# Substitutions in an antibody Fv against ribosomal protein bS20

The target is small ribosomal subunit protein bS20 from Actinomycetes.

Target sequence: MANIKSQQKRNKTNERARLRNKSVKSSLRTAVRAFREAAHAGDKEKAAELLVSTNRKLDKAASKGVIHKNQAANKKSALAQALNKL

Starting Fv, numbered sequentially along its heavy (H:) and light (L:) chains: VH: EVQLQQSGPGLVKPSQTLSLTCAISGDSVSSSLSKWNWIRQSPSRGLEWLGRTYYVKKWRNDYAVSVKSRITINPDTSKNQFSLQLNSVTPEDTAVYYCARLFVIFLGDTLVFRMDVWGQGTMVTVSS VL: QAVVTQPASVSGSPGQSITISCTGTSSDVDIFDDVSWYQQHPGKAPKLIIYEASKRPSGISYRFSGSKSGNTASLTISGLQAEDEANYYCSSRAGPISFGGGTKVTVL

Backbone model:
């Protein structure tokens, strides 16, 4: 009986974490896409603004365990290199 | 298929203005993915980038320091062309002049620039 | 005036592989990832054969390959053929584009 109540509480907690992670990943994908669009268009000023905010989201996602810290570091490096080419 | 067709005189007298035109087909001079360059080539200096024009929210130019005081590169959106004007020429400006497209694309996370299309070249001699 | 340095000439026999170097003169970031290689036959415009140090545009023979290590990019032409006799230029993208001095390839 205690087993069933404990599982139900665990299931609610797991679902909340899953929804939070999905939201963080979606926000990250949107930010990366916006950066790429600005860079592709040659808009260095806009891309630089978006890089700052996107890097913050990457770091936050890594600290929350939504992505691996190596993924965040690699992505930040790639986006910085793209900006430097503008 | 993108093509660049150059036109303009091949003989210019010293102190006059060198003027060339590059007509674009298959792309737009106002495309934000393309930067429109002039390069020249001579035995003494090899390939030398002179400058570019491009549109990002507004028309922009970048010019090589060596010619910055004498050069103008202008787009013409109605004719889908861009031009080179080089003032006060001397015999040292004798060269083959090329127009070229620098094209921008993302491959994954890598921003790639390719100078992938060149005009046929115009031999310009500066001589009395 | 070039940020990059090339040998003046390289020669090889038909069927051999040859390599042309392109070396940056400082810790210029542009020599690492956005090096391009151009082939130019006499009287013709330069033709892009390698971009991003190692990528081939559509229509370029697999006999042309590019690589980089440290501050040096390399163009390799394998299976050397008579039509490969041309001048070859590397470029790096800095604020202004910089071209190397060119390398004349002679097929013996």
């Amino acid at each position: 009986m205690a087993n069933i109540k404990s599982q139900q509480k665990r299931n609610k907690t797991n679902e909340r974490a899953r929804l939070r992670n999905k939201s963080v990943k979606s926000s990250l994908r949107t930010a990366v896409r916006a950066f790429r669009e600005a860079a592709h268009a040659g808009d260095k000023e806009k891309a630089a603004e978006l890089l700052v905010s996107t890097n913050r989201k990457l770091d936050k996602a890594a600290s929350k365990g939504v992505i691996h810290k190596n993924q965040a570091a690699n992505k930040k490096s790639a986006l910085a290199q793209a900006l430097n080419k503008l | 298929e993108v093509q660049l067709q150059q036109s303009g005189p091949g003989l210019v007298k010293p102190s006059q203005t060198l003027s060339l035109t590059c007509a674009i087909s298959g792309d737009s001079v106002s495309s934000s993915l393309s930067k429109w360059n002039w390069i020249r080539q001579s035995p003494s200096r090899g390939l030398e980038w002179l400058g570019r024009t491009y549109y990002v929210k507004k028309w922009r130019n970048d010019y090589a320091v060596s010619v910055k005081s004498r050069i103008t590169i202008n787009p013409d959106t109605s004719k889908n062309q861009f031009s080179l004007q080089l003032n006060s020429v001397t015999p040292e400006d004798t060269a083959v002049y090329y127009c070229a497209r620098l094209f921008v694309i993302f491959l994954g996370d890598t921003l790639v620039f390719r100078m992938d299309v060149w005009g046929q070249g115009t031999m310009v001699t500066v001589s009395s | 005036q070039a940020v990059v340095t090339q040998p003046a000439s390289v020669s090889g026999s038909p069927g051999q592989s040859i390599t042309i170097s392109c070396t940056g003169t400082s810790s210029d970031v542009d020599i690492f990832d956005d090096v391009s290689w151009y082939q130019q036959h006499p009287g013709k415009a330069p033709k892009l054969i390698i971009y991003e140090a190692s990528k081939r545009p559509s229509g370029i023979s697999y006999r042309f390959s590019g690589s980089k290590s440290g501050n040096t990019a390399s163009l390799t032409i394998s299976g050397l053929q008579a039509e490969d006799e041309a001048n070859y230029y590397c470029s790096s993208r800095a604020g202004p584009i910089s071209f190397g001095g060119g390398t004349k390839v002679t097929v013996l």

Every structure and outcome here is predicted, and none comes from measurement.

## H:S32Y

Q: H:Ser32, in CDR-H1, rests against target Ala41. What would you expect H:S32Y to do to binding strength, if anything?

A: Probably nothing, by the prediction. Tyrosine meets the same alanine, and its ring finds no further partner. The starting design remains the incumbent, the best so far and the basis for the next variant.

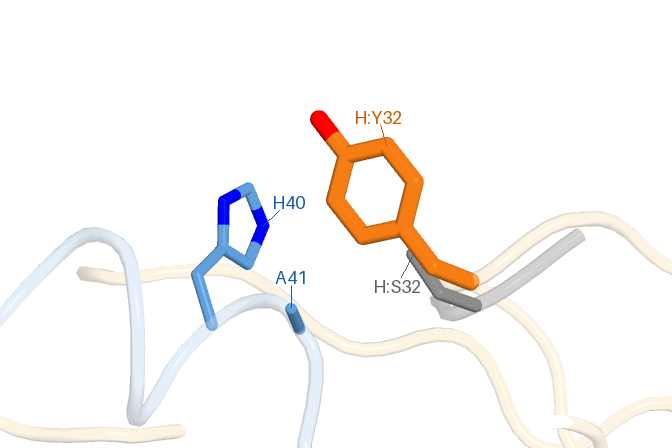
H:S32Y beside target His40 and Ala41, with the old side chain gray, the new one orange and target residues blue. In every panel, a dashed line is a polar contact in that particular model; the description keeps to bonds found in a majority of the models.

## H:I105N

Q: H:Ile105, in CDR-H3, only grazes target His40. If I introduce H:I105N, does predicted binding go down?

A: No, it holds steady, and the incumbent stays. Asparagine is just as peripheral. Elsewhere, new hydrogen bonds to the backbone of target His40 and Ala41 may offset losses that include the salt bridge from H:Lys57 to target Asp43.

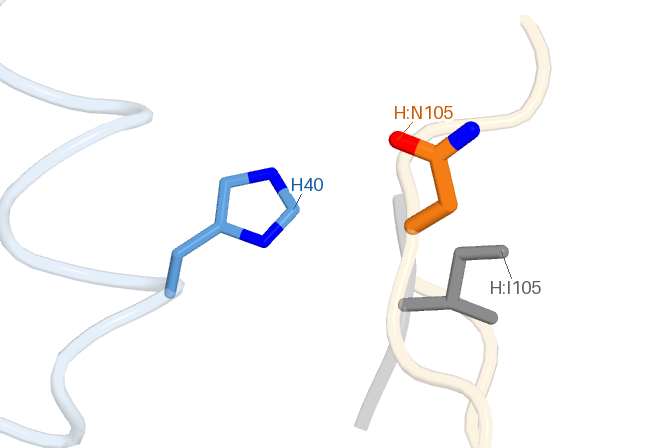
H:I105N beside target His40.

## H:V56Y

Q: H:Val56, in CDR-H2, lies against target Gly42 and Asp43. Say whether H:V56Y hurts or helps predicted binding.

A: It helps, and this variant becomes the incumbent. Tyrosine settles on target Ala41 instead, while H:Lys57 loses its salt bridge to target Asp43 and H:Leu111 leaves target Leu86. A broad ring may cover the small alanine well in this setting, though the contacts alone do not establish why the trade pays.

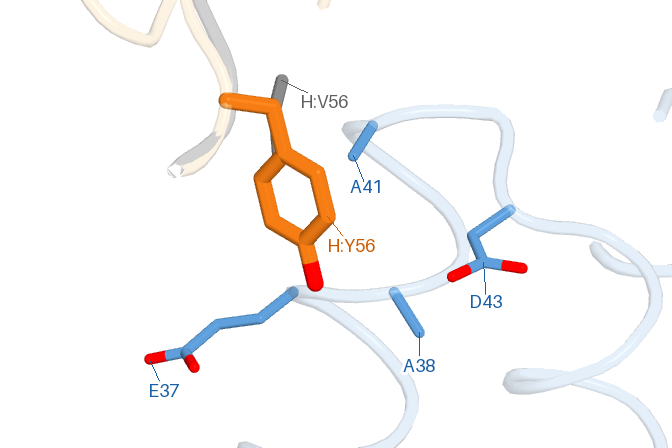
H:V56Y with target Glu37, Ala38, Ala41 and Asp43, the earlier binder overlaid on the variant's pose.

## H:L33N

Q: H:Leu33, in CDR-H1, leans on target His40. How would you expect H:L33N to affect binding, if at all?

A: It probably strengthens it, according to the model, and is carried forward. Asparagine only brushes His40, but H:Tyr56 now reaches that histidine, H:Lys57 pairs with target Glu37, and H:Asp109 meets target Leu79. Backbone hydrogen bonds from H:Val104 and H:Gly108 are lost. The smaller, polar side chain may let neighboring loops settle against the helix.

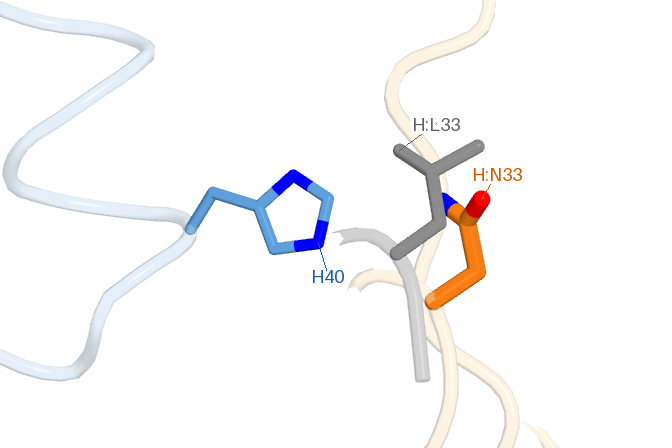
H:L33N beside target His40.

## L:G95L

Q: L:Gly95, in CDR-L3, sits at the fringe of target Lys85 and Leu86. Does modelled binding drop if I introduce L:G95L?

A: No, it stays about level, and glycine is retained. Leucine makes the same marginal contact, so its hydrophobic bulk apparently goes unused. The heavy chain gains some hydrogen bonds and sheds some packing.

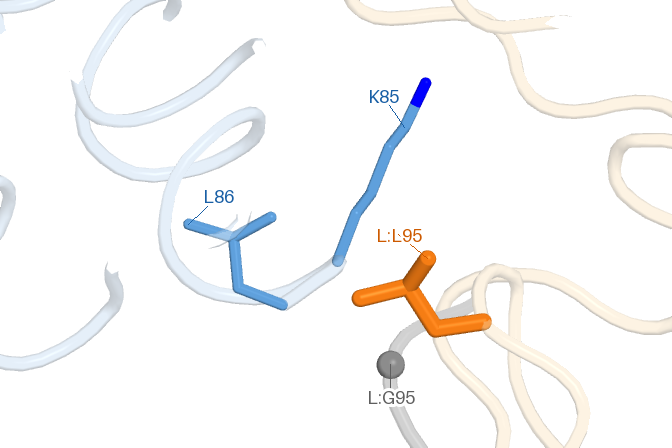
L:G95L near target Lys85 and Leu86.

## L:A94D

Q: L:Ala94, in CDR-L3, shares a backbone-to-backbone hydrogen bond with target Lys85. Does L:A94D help or hurt binding?

A: It hurts predicted binding, so alanine stays. Aspartate loses the hydrogen bond and hardly reaches the lysine. Opposite charges need suitable geometry to pair, and this carboxylate seems to disturb the backbone contact without forming a salt bridge.

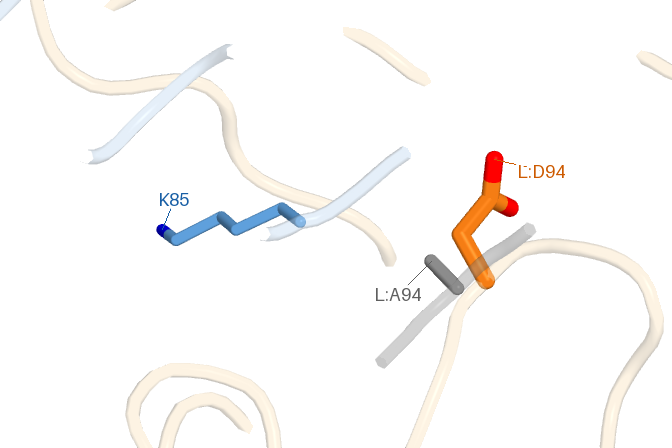
L:A94D beside target Lys85.

## L:E52A

Q: L:Glu52, in CDR-L2, forms a salt bridge with target Lys85. What do you expect L:E52A to do to binding strength?

A: The prediction is weaker binding, and the variant is set aside. Alanine has no lasting contact with the target. H:Val104 and H:Gly108 recover their backbone hydrogen bonds, but these apparently cannot replace the charge pair.

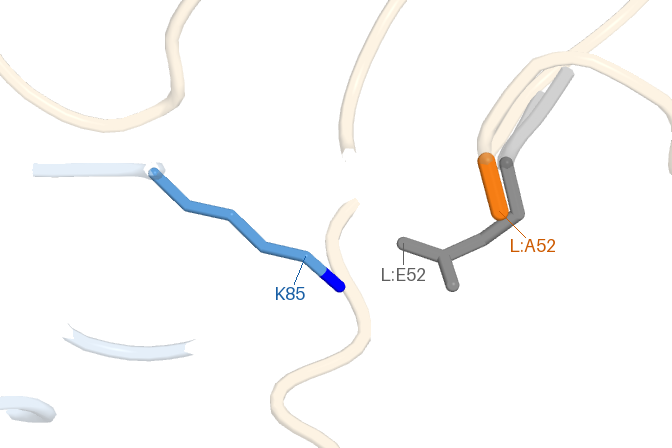
L:E52A with target Lys85.

## H:G108Y

Q: H:Gly108, in CDR-H3, just brushes target Arg36. So if I introduce H:G108Y, does binding go down?

A: Yes, computed binding drops, and the incumbent stands. The contacts do not explain this: the tyrosine's backbone bonds to Arg36, while H:Asn33 and H:Val104 gain hydrogen bonds to target His40. Perhaps the loop prefers a shape that glycine adopts more easily.

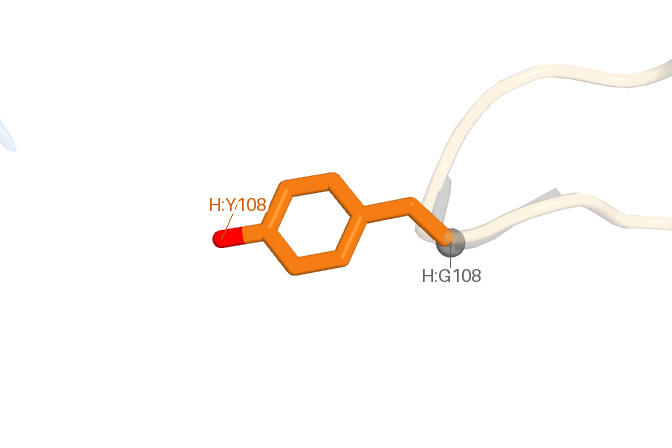
H:G108Y, with no target residue near enough to be drawn.

## H:Y56L

Q: H:Tyr56 now spans target Glu37, His40 and Ala41. Say whether H:Y56L hurts or helps modelled binding.

A: It hurts, so tyrosine is kept. Leucine holds only Ala41, although H:Val104 regains its backbone bond to target His40. In this incumbent, the ring's wider coverage of the helix seems to matter.

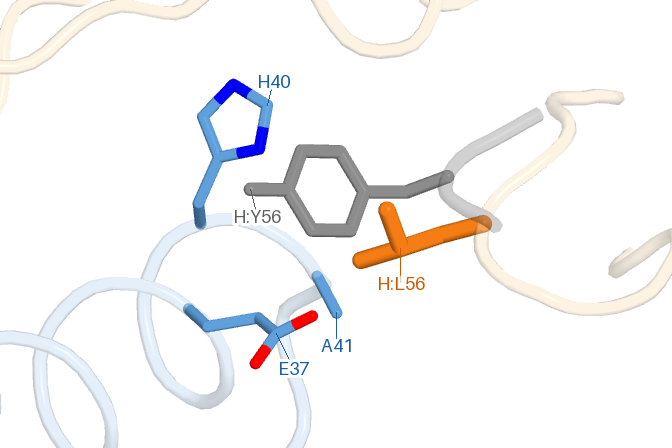
H:Y56L with target Glu37, His40 and Ala41.

## H:F106W

Q: H:Phe106, in CDR-H3, nestles among target Arg36, Ala39 and Ala82. What effect on binding, if any, would you expect from H:F106W?

A: Stronger binding is predicted, and this variant becomes the incumbent. Tryptophan contacts target Phe35, Arg36 and Ala82 and hydrogen-bonds to the Arg36 backbone. H:Leu111 takes over target Ala39, and the H:Gly108 backbone bonds to Arg36.

The indole offers a larger surface and an NH donor that phenylalanine lacks. These plausibly outweigh the losses, which include the salt bridge from H:Asp109 to target Arg36.

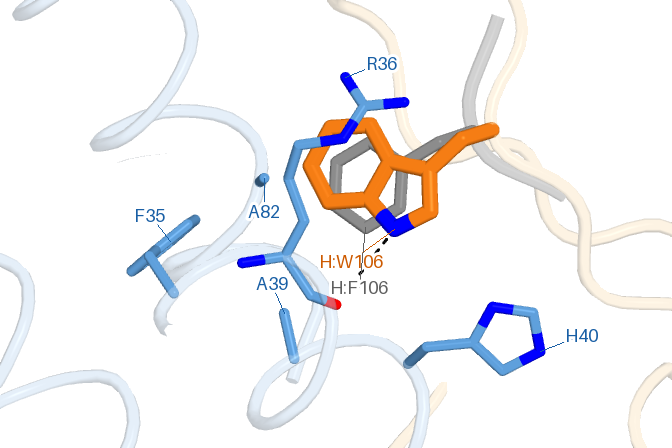
H:F106W among target Phe35, Arg36, Ala39, His40 and Ala82.

## L:D34W

Q: L:Asp34, in CDR-L1, lies alongside target Lys85. If I make L:D34W, does predicted binding fall?

A: No, it holds steady, and the incumbent stays. Tryptophan touches target Asn84 as well as Lys85, and H:Tyr56 returns to target Glu37. The added surface may merely compensate for removing a negative charge near the lysine.

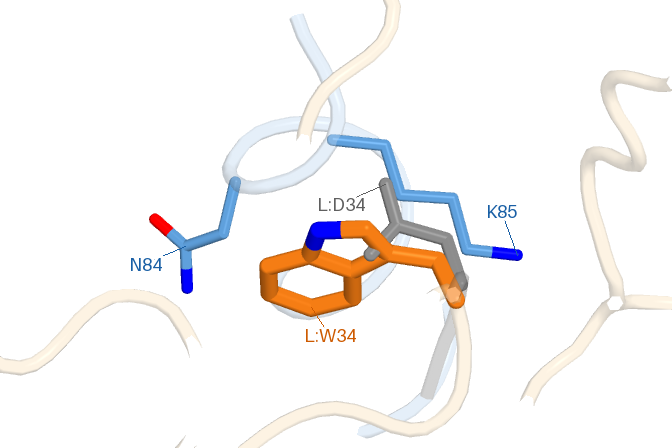
L:D34W beside target Asn84 and Lys85.

## L:D34S

Q: Starting again from L:Asp34 against target Lys85, say whether L:D34S helps or hurts computed binding.

A: Neither, so aspartate remains. Serine keeps the lysine contact, L:Asp33 meets target Gln81, and H:Tyr56 again reaches target Glu37. With acidic, aromatic and small polar residues faring alike, this position appears tolerant.

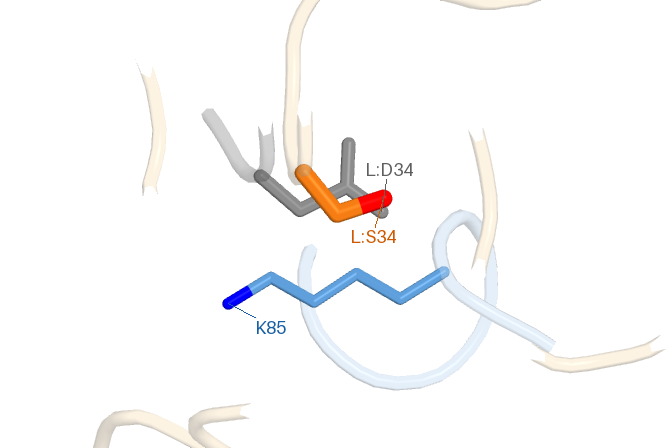
L:D34S beside target Lys85.

## H:S32R

Q: H:Ser32 now hydrogen-bonds through its backbone to target His40. What would you expect H:S32R to do to binding?

A: Probably nothing: predicted binding is similar, and serine stays. Arginine preserves the backbone bond and adds a salt bridge to target Glu37, which also gains a hydrogen bond from H:Tyr56. The cost of ordering a long side chain and stripping away water may cancel the benefit.

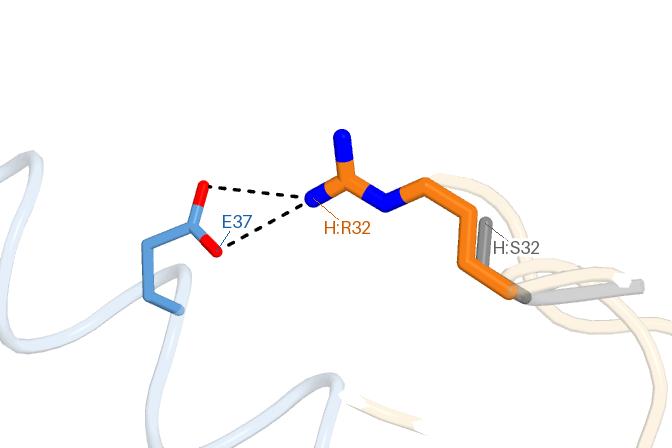
H:S32R with target Glu37.

## L:D33E

Q: L:Asp33, in CDR-L1, makes only glancing contact with target Gln81 and Lys85. Does modelled binding go down with L:D33E?

A: No, it is about the same, and the variant is not adopted. Glutamate carries the same charge on a longer arm but remains at the margin, so the extra reach seems to offer nothing.

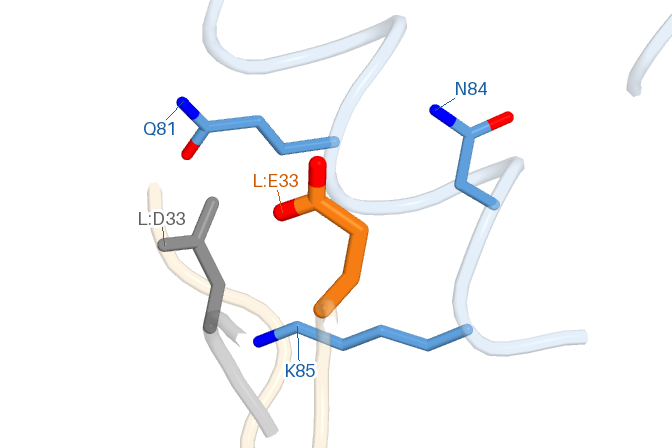
L:D33E near target Gln81, Asn84 and Lys85.

## H:I105T

Q: H:Ile105 has no persistent target contact in the incumbent. Does H:I105T hurt or help predicted binding?

A: Neither, and isoleucine stays. Threonine also fails to engage the target. Its neighbor H:Trp106 loses target Phe35 and the bond to the Arg36 backbone, which cautions against crediting tryptophan's advantage to those contacts alone.

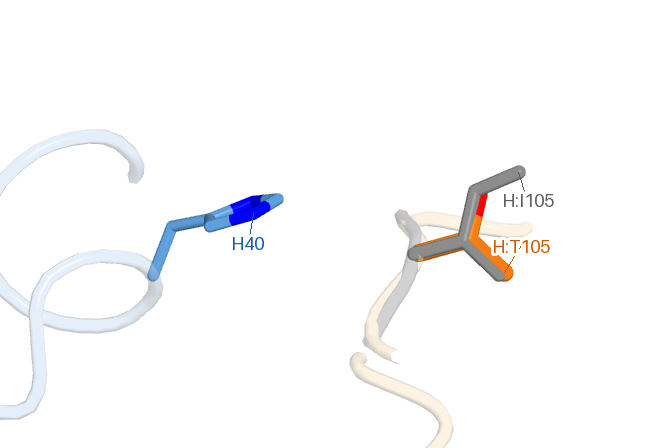
H:I105T with target His40.

## H:L111T

Q: H:Leu111, in CDR-H3, fits against target Ala39 and Ala82, and its backbone bonds to target Lys85. What do you expect H:L111T to do to binding, if anything?

A: It is predicted to weaken binding greatly, so leucine is kept. The variant has no reliable modelled pose from which to read contacts. Threonine is shorter, more polar and branched near the backbone, and probably cannot fill the space between the alanines.

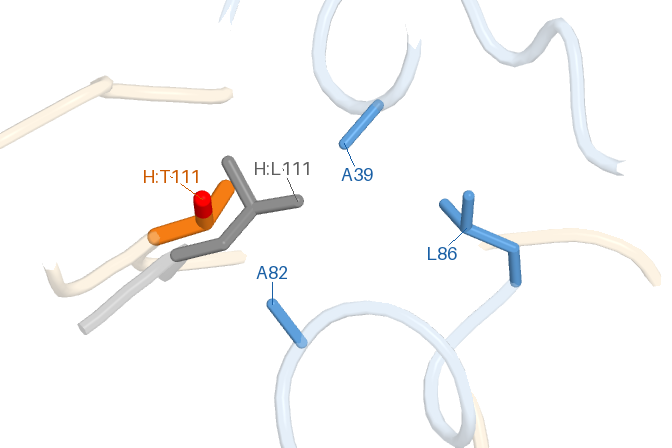
H:L111T overlaid on the earlier design's pose, with target Ala39, Ala82 and Leu86.

## H:Y56V

Q: H:Tyr56 currently covers target His40 and Ala41. If I restore the starting residue with H:Y56V, does binding go down?

A: No, predicted binding holds steady, and the incumbent keeps tyrosine. Valine touches only Ala41, while H:Asn33 and H:Val104 gain hydrogen bonds to target His40. Tyrosine's earlier advantage seems to depend on context, perhaps fading once H:Asn33 and H:Trp106 are both present.

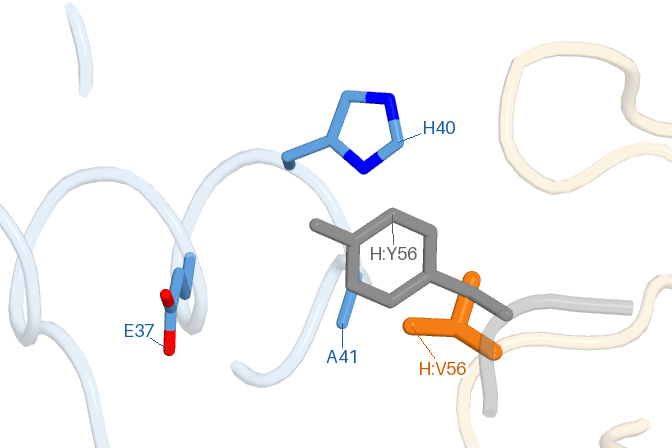
H:Y56V with target Glu37, His40 and Ala41.

## H:L111K

Q: H:Leu111 still bridges target Ala39 and Ala82, its backbone bonded to target Lys85. Say whether H:L111K hurts or helps computed binding.

A: It hurts severely, and the incumbent stands. No dependable pose emerges. Lysine has the length that threonine lacks, but would presumably bury a charge on a nonpolar patch of a basic protein.

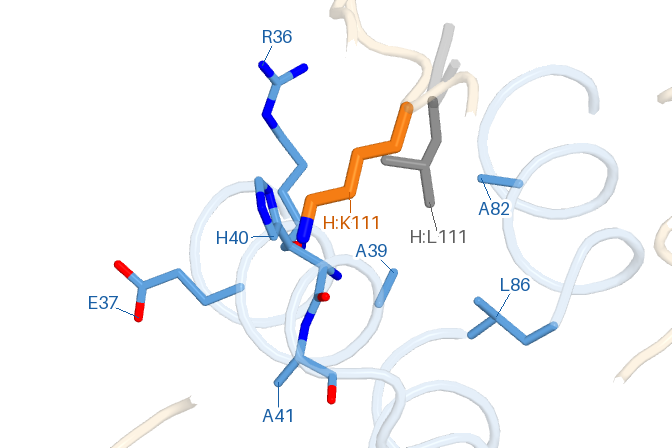
H:L111K overlaid on the earlier design's pose, with target residues including Arg36, Ala39, Ala82 and Leu86.

## H:L33N+H:V56Y+H:F106W

The best design overall carries H:L33N+H:V56Y+H:F106W. Its predicted binding is far better than that of the starting Fv, and its interface is modelled with confidence.

Final sequence: VH: EVQLQQSGPGLVKPSQTLSLTCAISGDSVSSSNSKWNWIRQSPSRGLEWLGRTYYYKKWRNDYAVSVKSRITINPDTSKNQFSLQLNSVTPEDTAVYYCARLFVIWLGDTLVFRMDVWGQGTMVTVSS VL: QAVVTQPASVSGSPGQSITISCTGTSSDVDIFDDVSWYQQHPGKAPKLIIYEASKRPSGISYRFSGSKSGNTASLTISGLQAEDEANYYCSSRAGPISFGGGTKVTVL

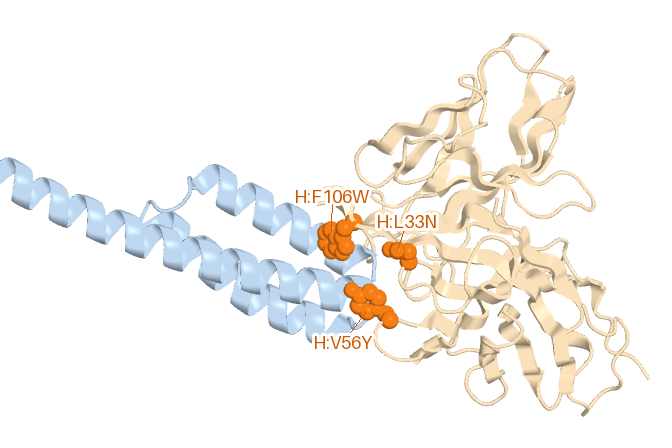
The whole final complex, with the target pale blue, the binder pale orange and side chains that differ from the start as orange spheres.

## What the predictions favor against bS20

The predictions favor a hydrophobic CDR-H3 lying across the target's helices around Phe35, Arg36, Ala39 and Ala82. H:Trp106 suits this surface better than phenylalanine. H:Leu111 is the most sensitive position tested, apparently needing nonpolar bulk against the alanines, and H:Gly108 is preferred to tyrosine.

Around target Lys85, they favor the acidic side chain of L:Glu52 and the small L:Ala94 with its backbone hydrogen bond. Near target His40 and Ala41, polar H:Asn33 is preferred to leucine. H:Tyr56 serves well there too, although valine does about as well in the final setting.

The substitutions tried at H:Ser32, H:Ile105, L:Asp33, L:Asp34 and L:Gly95 make little predicted difference, even when they add contacts. The changes to avoid, on these predictions, are a polar or charged replacement for H:Leu111, a bulky ring in place of H:Gly108, and the loss of either the salt bridge or the backbone bond that the light chain makes with target Lys85.